Nanobody substitutions against a Bacteroidales Mor-domain protein

A helical tyrosine, able to offer both an aromatic face and a hydrogen-bonding hydroxyl, was the most distinctive residue of the site. It belonged to the target, a Mor transcription activator domain-containing protein from Bacteroidales, possibly represented here by a single domain. The binder was a 120-residue nanobody. Nothing was measured at the bench: all structures and outcomes were computational predictions.

Target sequence: MKVFEILNFNREPLKRLQQAGIRIEDVEYIDLYNDYRVMLGGGEKVSYIVATLADRYHVSERKVYTLIKRYGRECSAQVLGESKA

Starting nanobody: QVQLQESGGGSVQAGGSLRLSCVASGSDSRARPVDWYRQAPGKQRELVAGIVGESATRYGDFVKGRFTISRDNAKNTVYLQMDSLKPEDTAVYYCAAKVFLRPGSYEVYWGHGTQVTVSS

Computed backbone of the complex, before any changes:
Amino acid sequence: MKVFEILNFNREPLKRLQQAGIRIEDVEYIDLYNDYRVMLGGGEKVSYIVATLADRYHVSERKVYTLIKRYGRECSAQVLGESKA
Amino acid sequence: QVQLQESGGGSVQAGGSLRLSCVASGSDSRARPVDWYRQAPGKQRELVAGIVGESATRYGDFVKGRFTISRDNAKNTVYLQMDSLKPEDTAVYYCAAKVFLRPGSYEVYWGHGTQVTVSS
């Protein structure tokens, strides 16, 4: 499948994500955020979680803090399930 | 599978030093977090120290600079250097490793423990 065909088929959901400020590259660290959630739910301190994830995903601790803030941001509930009104 | 084996425990006079070792075998990872816990009779298990990667460390409040955690990746070994030991440090010391099975899921593997006894 050509890149054009993928983009053309997914045009509307991609536009909705873009309008919400969500970029395609934001999927790169979803696994990191899932690890963050389970460690936080297990009672680990945030500084320990950040050190663990920085090491596990080969990024700086500053980047981990930025990522968890970005993934934790609330977006409109309508981003994923709604066509244009 | 990860197997952990502690060593280096024993008896020492107050003010003395011991160095505990935790050797990992099996599907090990030099990047995995390794923690030391201790448990005295009738008390809950408590965090002593932890290390992530080469040098990201944490310590329980009671440590107050007396213990140092480090690792030697070439030997798959994590060390706990315990200085200025006090009778209240008497406990069984366990190492634990967190192993991520997949994103959002991890397990904790425990060693069998090594006894540390500090006499006055």

Numbering ran sequentially along each chain, without an antibody scheme. The tyrosine, target Tyr48, began with a hydrogen bond to binder Asp35 in CDR1 and lay against Val52 and Arg58 in CDR2. From CDR3, Lys98 formed a salt bridge with target Glu44, while Phe100 and Tyr106 both met target Met39. Each chain had an Asp35. Every variant was built from and compared with the incumbent, the best design up to that point.

Variant 1. The D35W, V52N, K98I variant was predicted to bind far more weakly than the incumbent, which was still the starting design. No reliable pose emerged. Binder Asp35 had hydrogen-bonded to target Tyr48, Val52 had nestled against target Tyr48, Ala51, Thr52 and Asp55, and Lys98 had paired with target Glu44. Added bulk, a polar amide in a packing position and a lost charge could each have contributed.

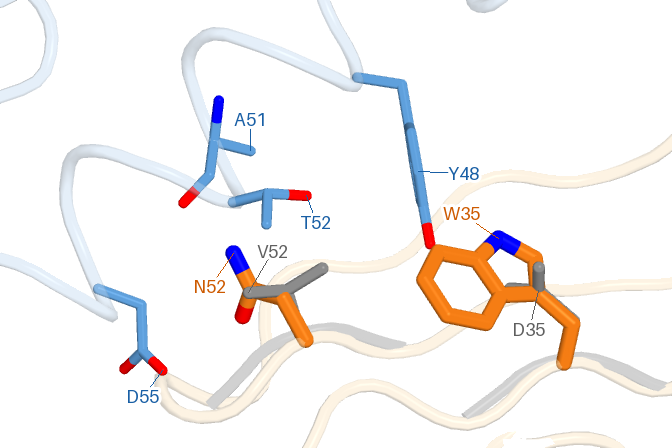
V52N and D35W, overlaid on the earlier pose near target Tyr48, Ala51, Thr52 and Asp55, with old side chains gray, new ones orange and target residues blue. In every panel, a dashed line is a polar contact in that particular model; the description keeps to bonds found in a majority of the models.

Variant 2. I read R58G with F100V and Y106F as a large loss in predicted binding. The model could not place this binder with confidence. All three substitutions removed atoms from contacting residues: Arg58 on target Tyr48, Phe100 across target Asp35, Met39, Thr52 and Arg56, and Tyr106 on target Val38 and Met39. Less buried surface was a plausible cause, though no substitution could be singled out.

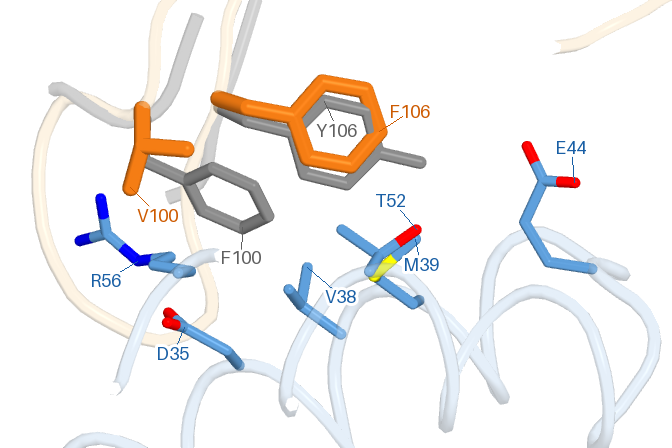
F100V and Y106F, overlaid on the earlier pose, with target Asp35, Val38, Met39, Glu44, Thr52 and Arg56.

Variant 3. With A31D, G53A and Y106R, the complex was modelled as less tight than the incumbent's. Its geometry was uncertain. Ala31 in CDR1 and Gly53 in CDR2 had only grazed target Asp55, so a new aspartate might have met charge repulsion there. Arginine at 106 also replaced an aromatic ring with a charged group beside the nonpolar target Val38 and Met39.

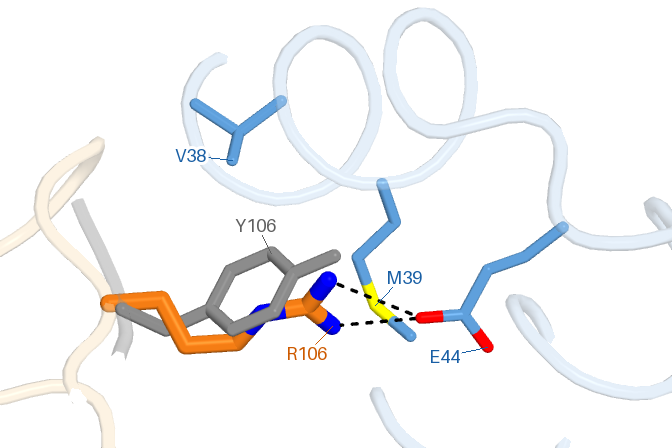
Y106R with target Val38, Met39 and Glu44.

Variant 4. Swapping in A31G, D35E and G104V left a weaker predicted binder. No dependable arrangement was found. Gly104 in CDR3 had hydrogen-bonded through its backbone to target Asp35, a close approach that branched valine might have hindered. Lengthening binder Asp35 could equally have disturbed its bond to target Tyr48, and Ala31 lost the methyl group near target Asp55.

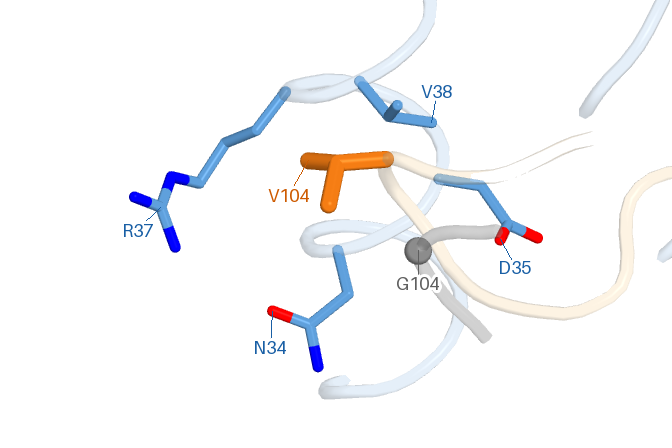
G104V, overlaid on the earlier pose, with target Asn34, Asp35, Arg37 and Val38.

Variant 5. For V52N, R58W and K98Y together, computed binding fell far below the incumbent's. The new contacts could not be trusted. Val52 and Arg58 had both rested on target Tyr48, and tyrosine could not reproduce the salt bridge from Lys98 to target Glu44. Like variant 1, this one changed both Val52 and Lys98, so their effects remained entangled.

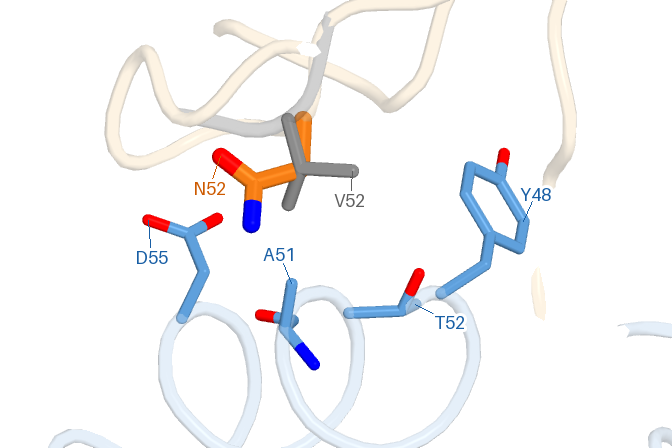
V52N, overlaid on the earlier pose, with target Tyr48, Ala51, Thr52 and Asp55.

Variant 6. As I saw it, D35F, G104I and S105D amounted to a loss in expected binding. The pose was again unresolved. Phenylalanine could not keep the hydrogen bond from binder Asp35 to target Tyr48, and isoleucine added bulk where Gly104 had approached target Asp35. Ser105 had skimmed target Asp35 and Val38, an unpromising neighbourhood for another negative charge.

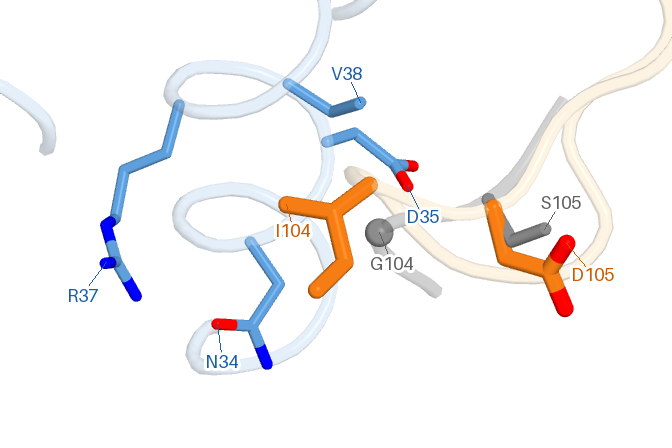
G104I and S105D, overlaid on the earlier pose, with target Asn34, Asp35, Arg37 and Val38.

Variant 7. The complex with P33N was predicted to hold more tightly than the incumbent's. Pro33 in CDR1 had simply leaned on target Thr52, whereas Asn33 hydrogen-bonded to both Tyr48 and Thr52 of the target. Meanwhile, binder Asp35 lost its bond to Tyr48 and Val52 lost contact with Thr52. A short amide serving two hydroxyls apparently outweighed those losses. This variant became the incumbent.

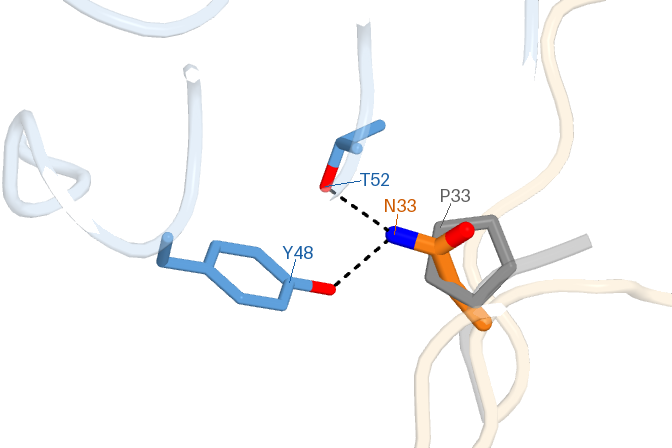
P33N with target Tyr48 and Thr52.

Variant 8. Introducing F100E, R102Q and S105Y made for a much weaker binder in the prediction. It had no convincing pose. Phe100 had covered target Asp35, Met39 and Arg56, while Arg102 had brushed target Asp35 and Arg56, and Ser105 target Val38. Trading the ring for a carboxylate and removing a positive charge, both near target Asp35, may have made CDR3 a poorer match.

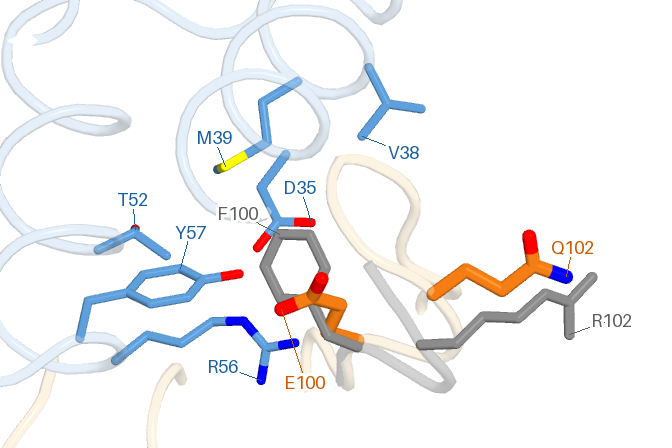
F100E and R102Q, overlaid on the earlier pose, with target Asp35, Met39, Thr52 and Arg56 among the residues drawn.

Variant 9. The R58M, F100E, Y106N variant had far weaker modelled binding than the incumbent. Its placement was too doubtful to yield contacts. Both aromatic rings on target Met39 were gone, including Tyr106, which in this incumbent also hydrogen-bonded to target Glu44. Arg58, beside target Tyr48, lost its charge. Every variant that replaced Phe100 had fared very poorly, although always with other substitutions present.

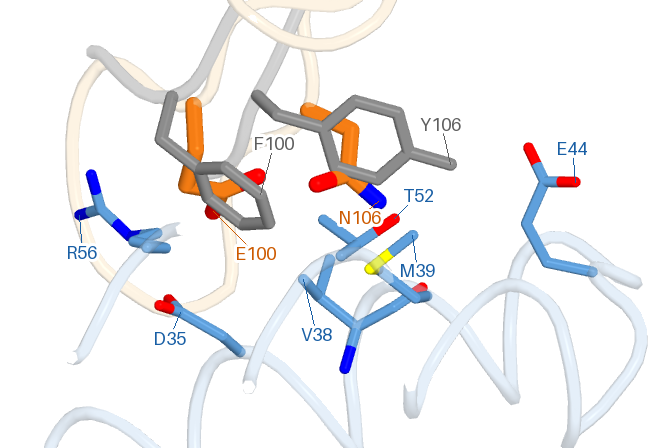
F100E and Y106N, overlaid on the earlier pose, with target Asp35, Val38, Met39, Glu44, Thr52 and Arg56.

Variant 10. I took V52Y, G53R and G104K to be a heavy loss for predicted binding. The model settled on no credible complex. Val52 had fitted against target Tyr48 and Asp55, Gly53 had just reached target Asp55, and the Gly104 backbone had bonded to target Asp35. Although the new positive charges suited those aspartates in principle, three much larger side chains may have crowded the interface.

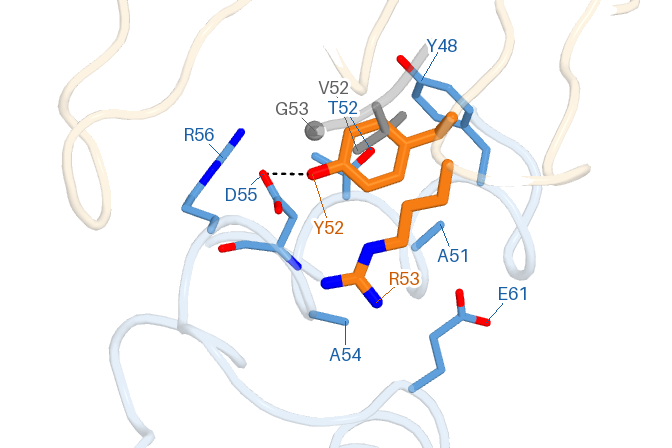
V52Y and G53R with target Tyr48, Ala51, Thr52, Asp55 and neighbouring residues.

Variant 11. With N33K alone, the complex was computed to be far less tight than the incumbent's. No trustworthy pose remained. Asn33 had bonded to target Tyr48 and Thr52 with a compact group able to donate and accept hydrogen bonds. Lysine is longer, charged and only a donor. Since proline had been tolerated here, excess length or charge probably mattered beyond the missing bonds.

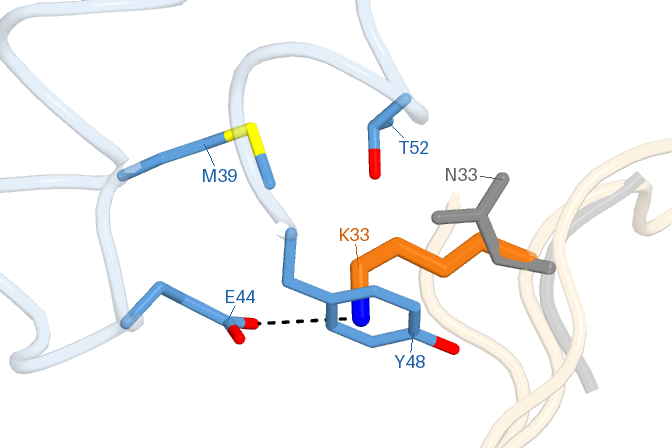
N33K with target Met39, Glu44, Tyr48 and Thr52.

Variant 12. Swapping in E54D gave a stronger predicted binder. Neither glutamate nor aspartate at this CDR2 position kept a steady contact with the target. Elsewhere, binder Lys98 gained a contact with target Met39. The shorter side chain may have altered how the loops sat, but local contacts did not explain the gain. E54D was carried forward with P33N.

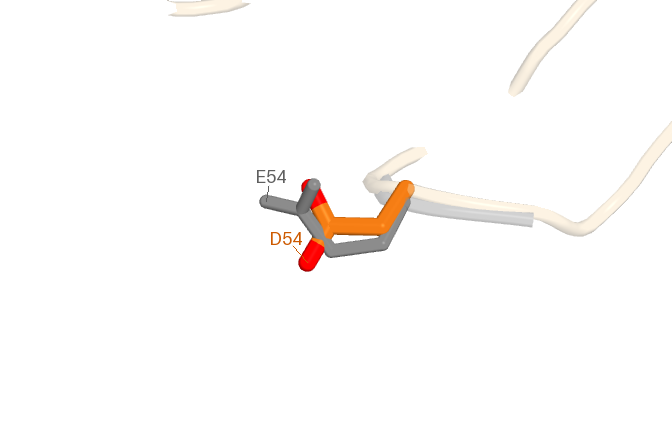
E54D, with no target residue close enough to be drawn.

Variant 13. For K98R, predicted binding was about level with the incumbent's. Lys98 had lain along target Met39 and Tyr48 and formed a salt bridge with Glu44. Arginine kept that bridge and the Met39 contact, pressed against Glu44, and met Tyr48 through a hydrogen bond instead. Either long, positive side chain seemed to suit the position. Lys98 was retained.

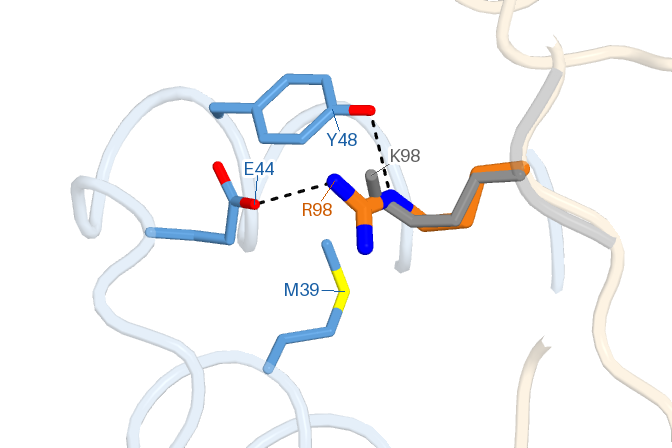
K98R with target Met39, Glu44 and Tyr48.

Variant 14. To my reading, N33V, D35T and P103E were a large setback for expected binding. The binder's position could not be established. Valine lacked the amide that Asn33 had offered target Tyr48 and Thr52, and glutamate put a negative charge where Pro103 had rested on target Asp31. Binder Asp35 had by then made only marginal contact with Tyr48. The individual contributions were unknown.

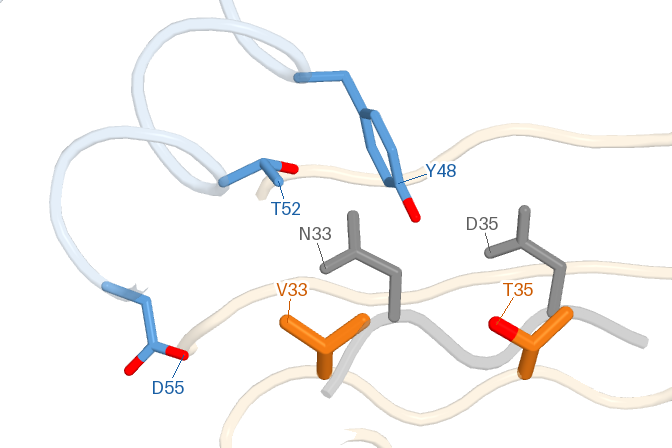
N33V and D35T with target Tyr48, Thr52 and Asp55.

Variant 15. The complex carrying V34M, S105Y and V108I was modelled as tighter than the incumbent's. Position 34 in CDR1 and position 108 in CDR3 had no persistent target contact before or after. Ser105 had grazed target Asp35 and Val38, and Tyr105 grazed only Val38. These contacts did not account for the improvement, and no substitution could take individual credit. All three entered the incumbent.

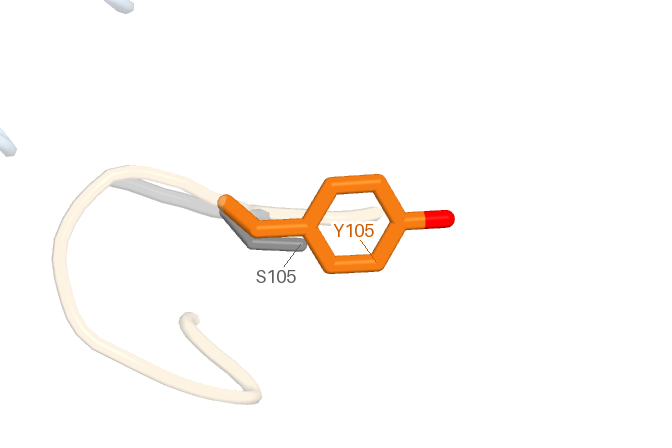
S105Y, with no target residue near enough to be drawn.

Variant 16. Putting in R32H left the binder weaker by prediction. Arg32 in CDR1 had lain against target Asp55 and formed a salt bridge with it. Histidine stayed in contact but supplied a hydrogen bond in place of the bridge. As histidine is shorter and mostly neutral, the result suggested that this aspartate was better served by a full positive charge. Arg32 stayed.

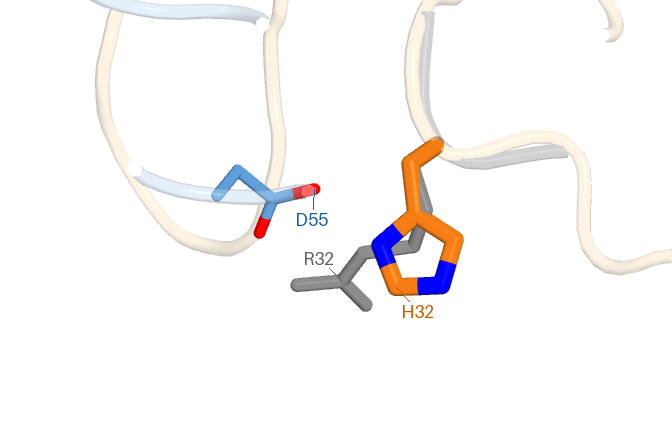
R32H with target Asp55.

Variant 17. The G53P variant's computed binding was far weaker than the incumbent's. Proline made fuller contact with target Asp55 than glycine had. Binder Asp54 also reached Asp55, Asn33 leaned on target Thr52, and the Ile51 backbone hydrogen-bonded to target Tyr48. However, the Arg32 salt bridge, the Asn33 bond to Tyr48 and the Val52 contact with Asp55 all disappeared. Rigid proline probably reshaped CDR2, adding contacts at the expense of more valuable ones. Gly53 was kept.

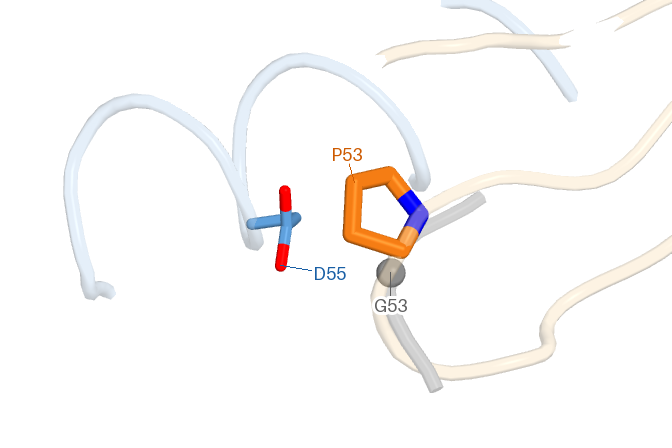
G53P with target Asp55.

The best design overall was variant 15, carrying P33N, V34M, E54D, S105Y and V108I. It was predicted to bind far better than the starting nanobody, with moderate confidence in its interface.

Final sequence: QVQLQESGGGSVQAGGSLRLSCVASGSDSRARNMDWYRQAPGKQRELVAGIVGDSATRYGDFVKGRFTISRDNAKNTVYLQMDSLKPEDTAVYYCAAKVFLRPGYYEIYWGHGTQVTVSS

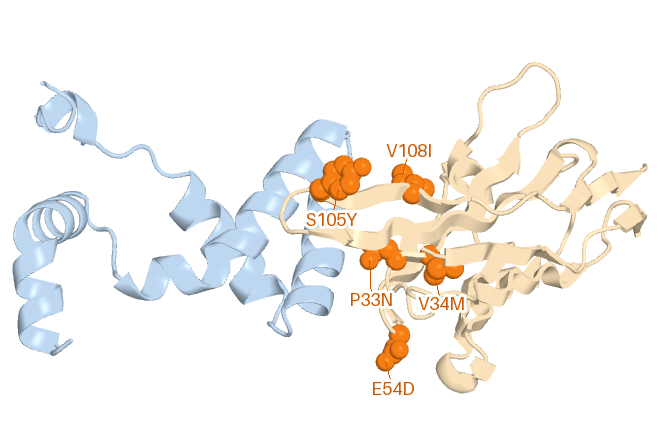
The whole final complex, with the target pale blue, the binder pale orange and side chains that differ from the start shown as orange spheres.

The predictions favored a compact hydrogen-bonding side chain at binder position 33, with asparagine serving target Tyr48 and Thr52. They also favored positive charges facing the target's acids: Arg32 for Asp55, and lysine or arginine at 98 for Glu44. Single substitutions supported these preferences. In the final model, binder Arg58 also formed a salt bridge with Glu44 and joined Val52 and Lys98 around Tyr48.

CDR3 supplied the remaining main contacts. Aromatic Phe100 spanned target Asp35, Met39, Thr52 and Arg56, and Tyr106 covered target Val38 and Met39. Pro103 met target Asp31, while Gly104 offered its backbone to target Asp35. Keeping these residues and Val52 was favored, although that evidence came only from combined substitutions.

The clearest things to avoid were lysine at 33, histidine at 32 and proline at 53. Less certainly, the predictions disfavored losing the CDR3 aromatic rings, adding bulk at 104 and placing new acids beside the target's aspartates. Further predicted gains came from the margins of the interface, once the main contacts were preserved.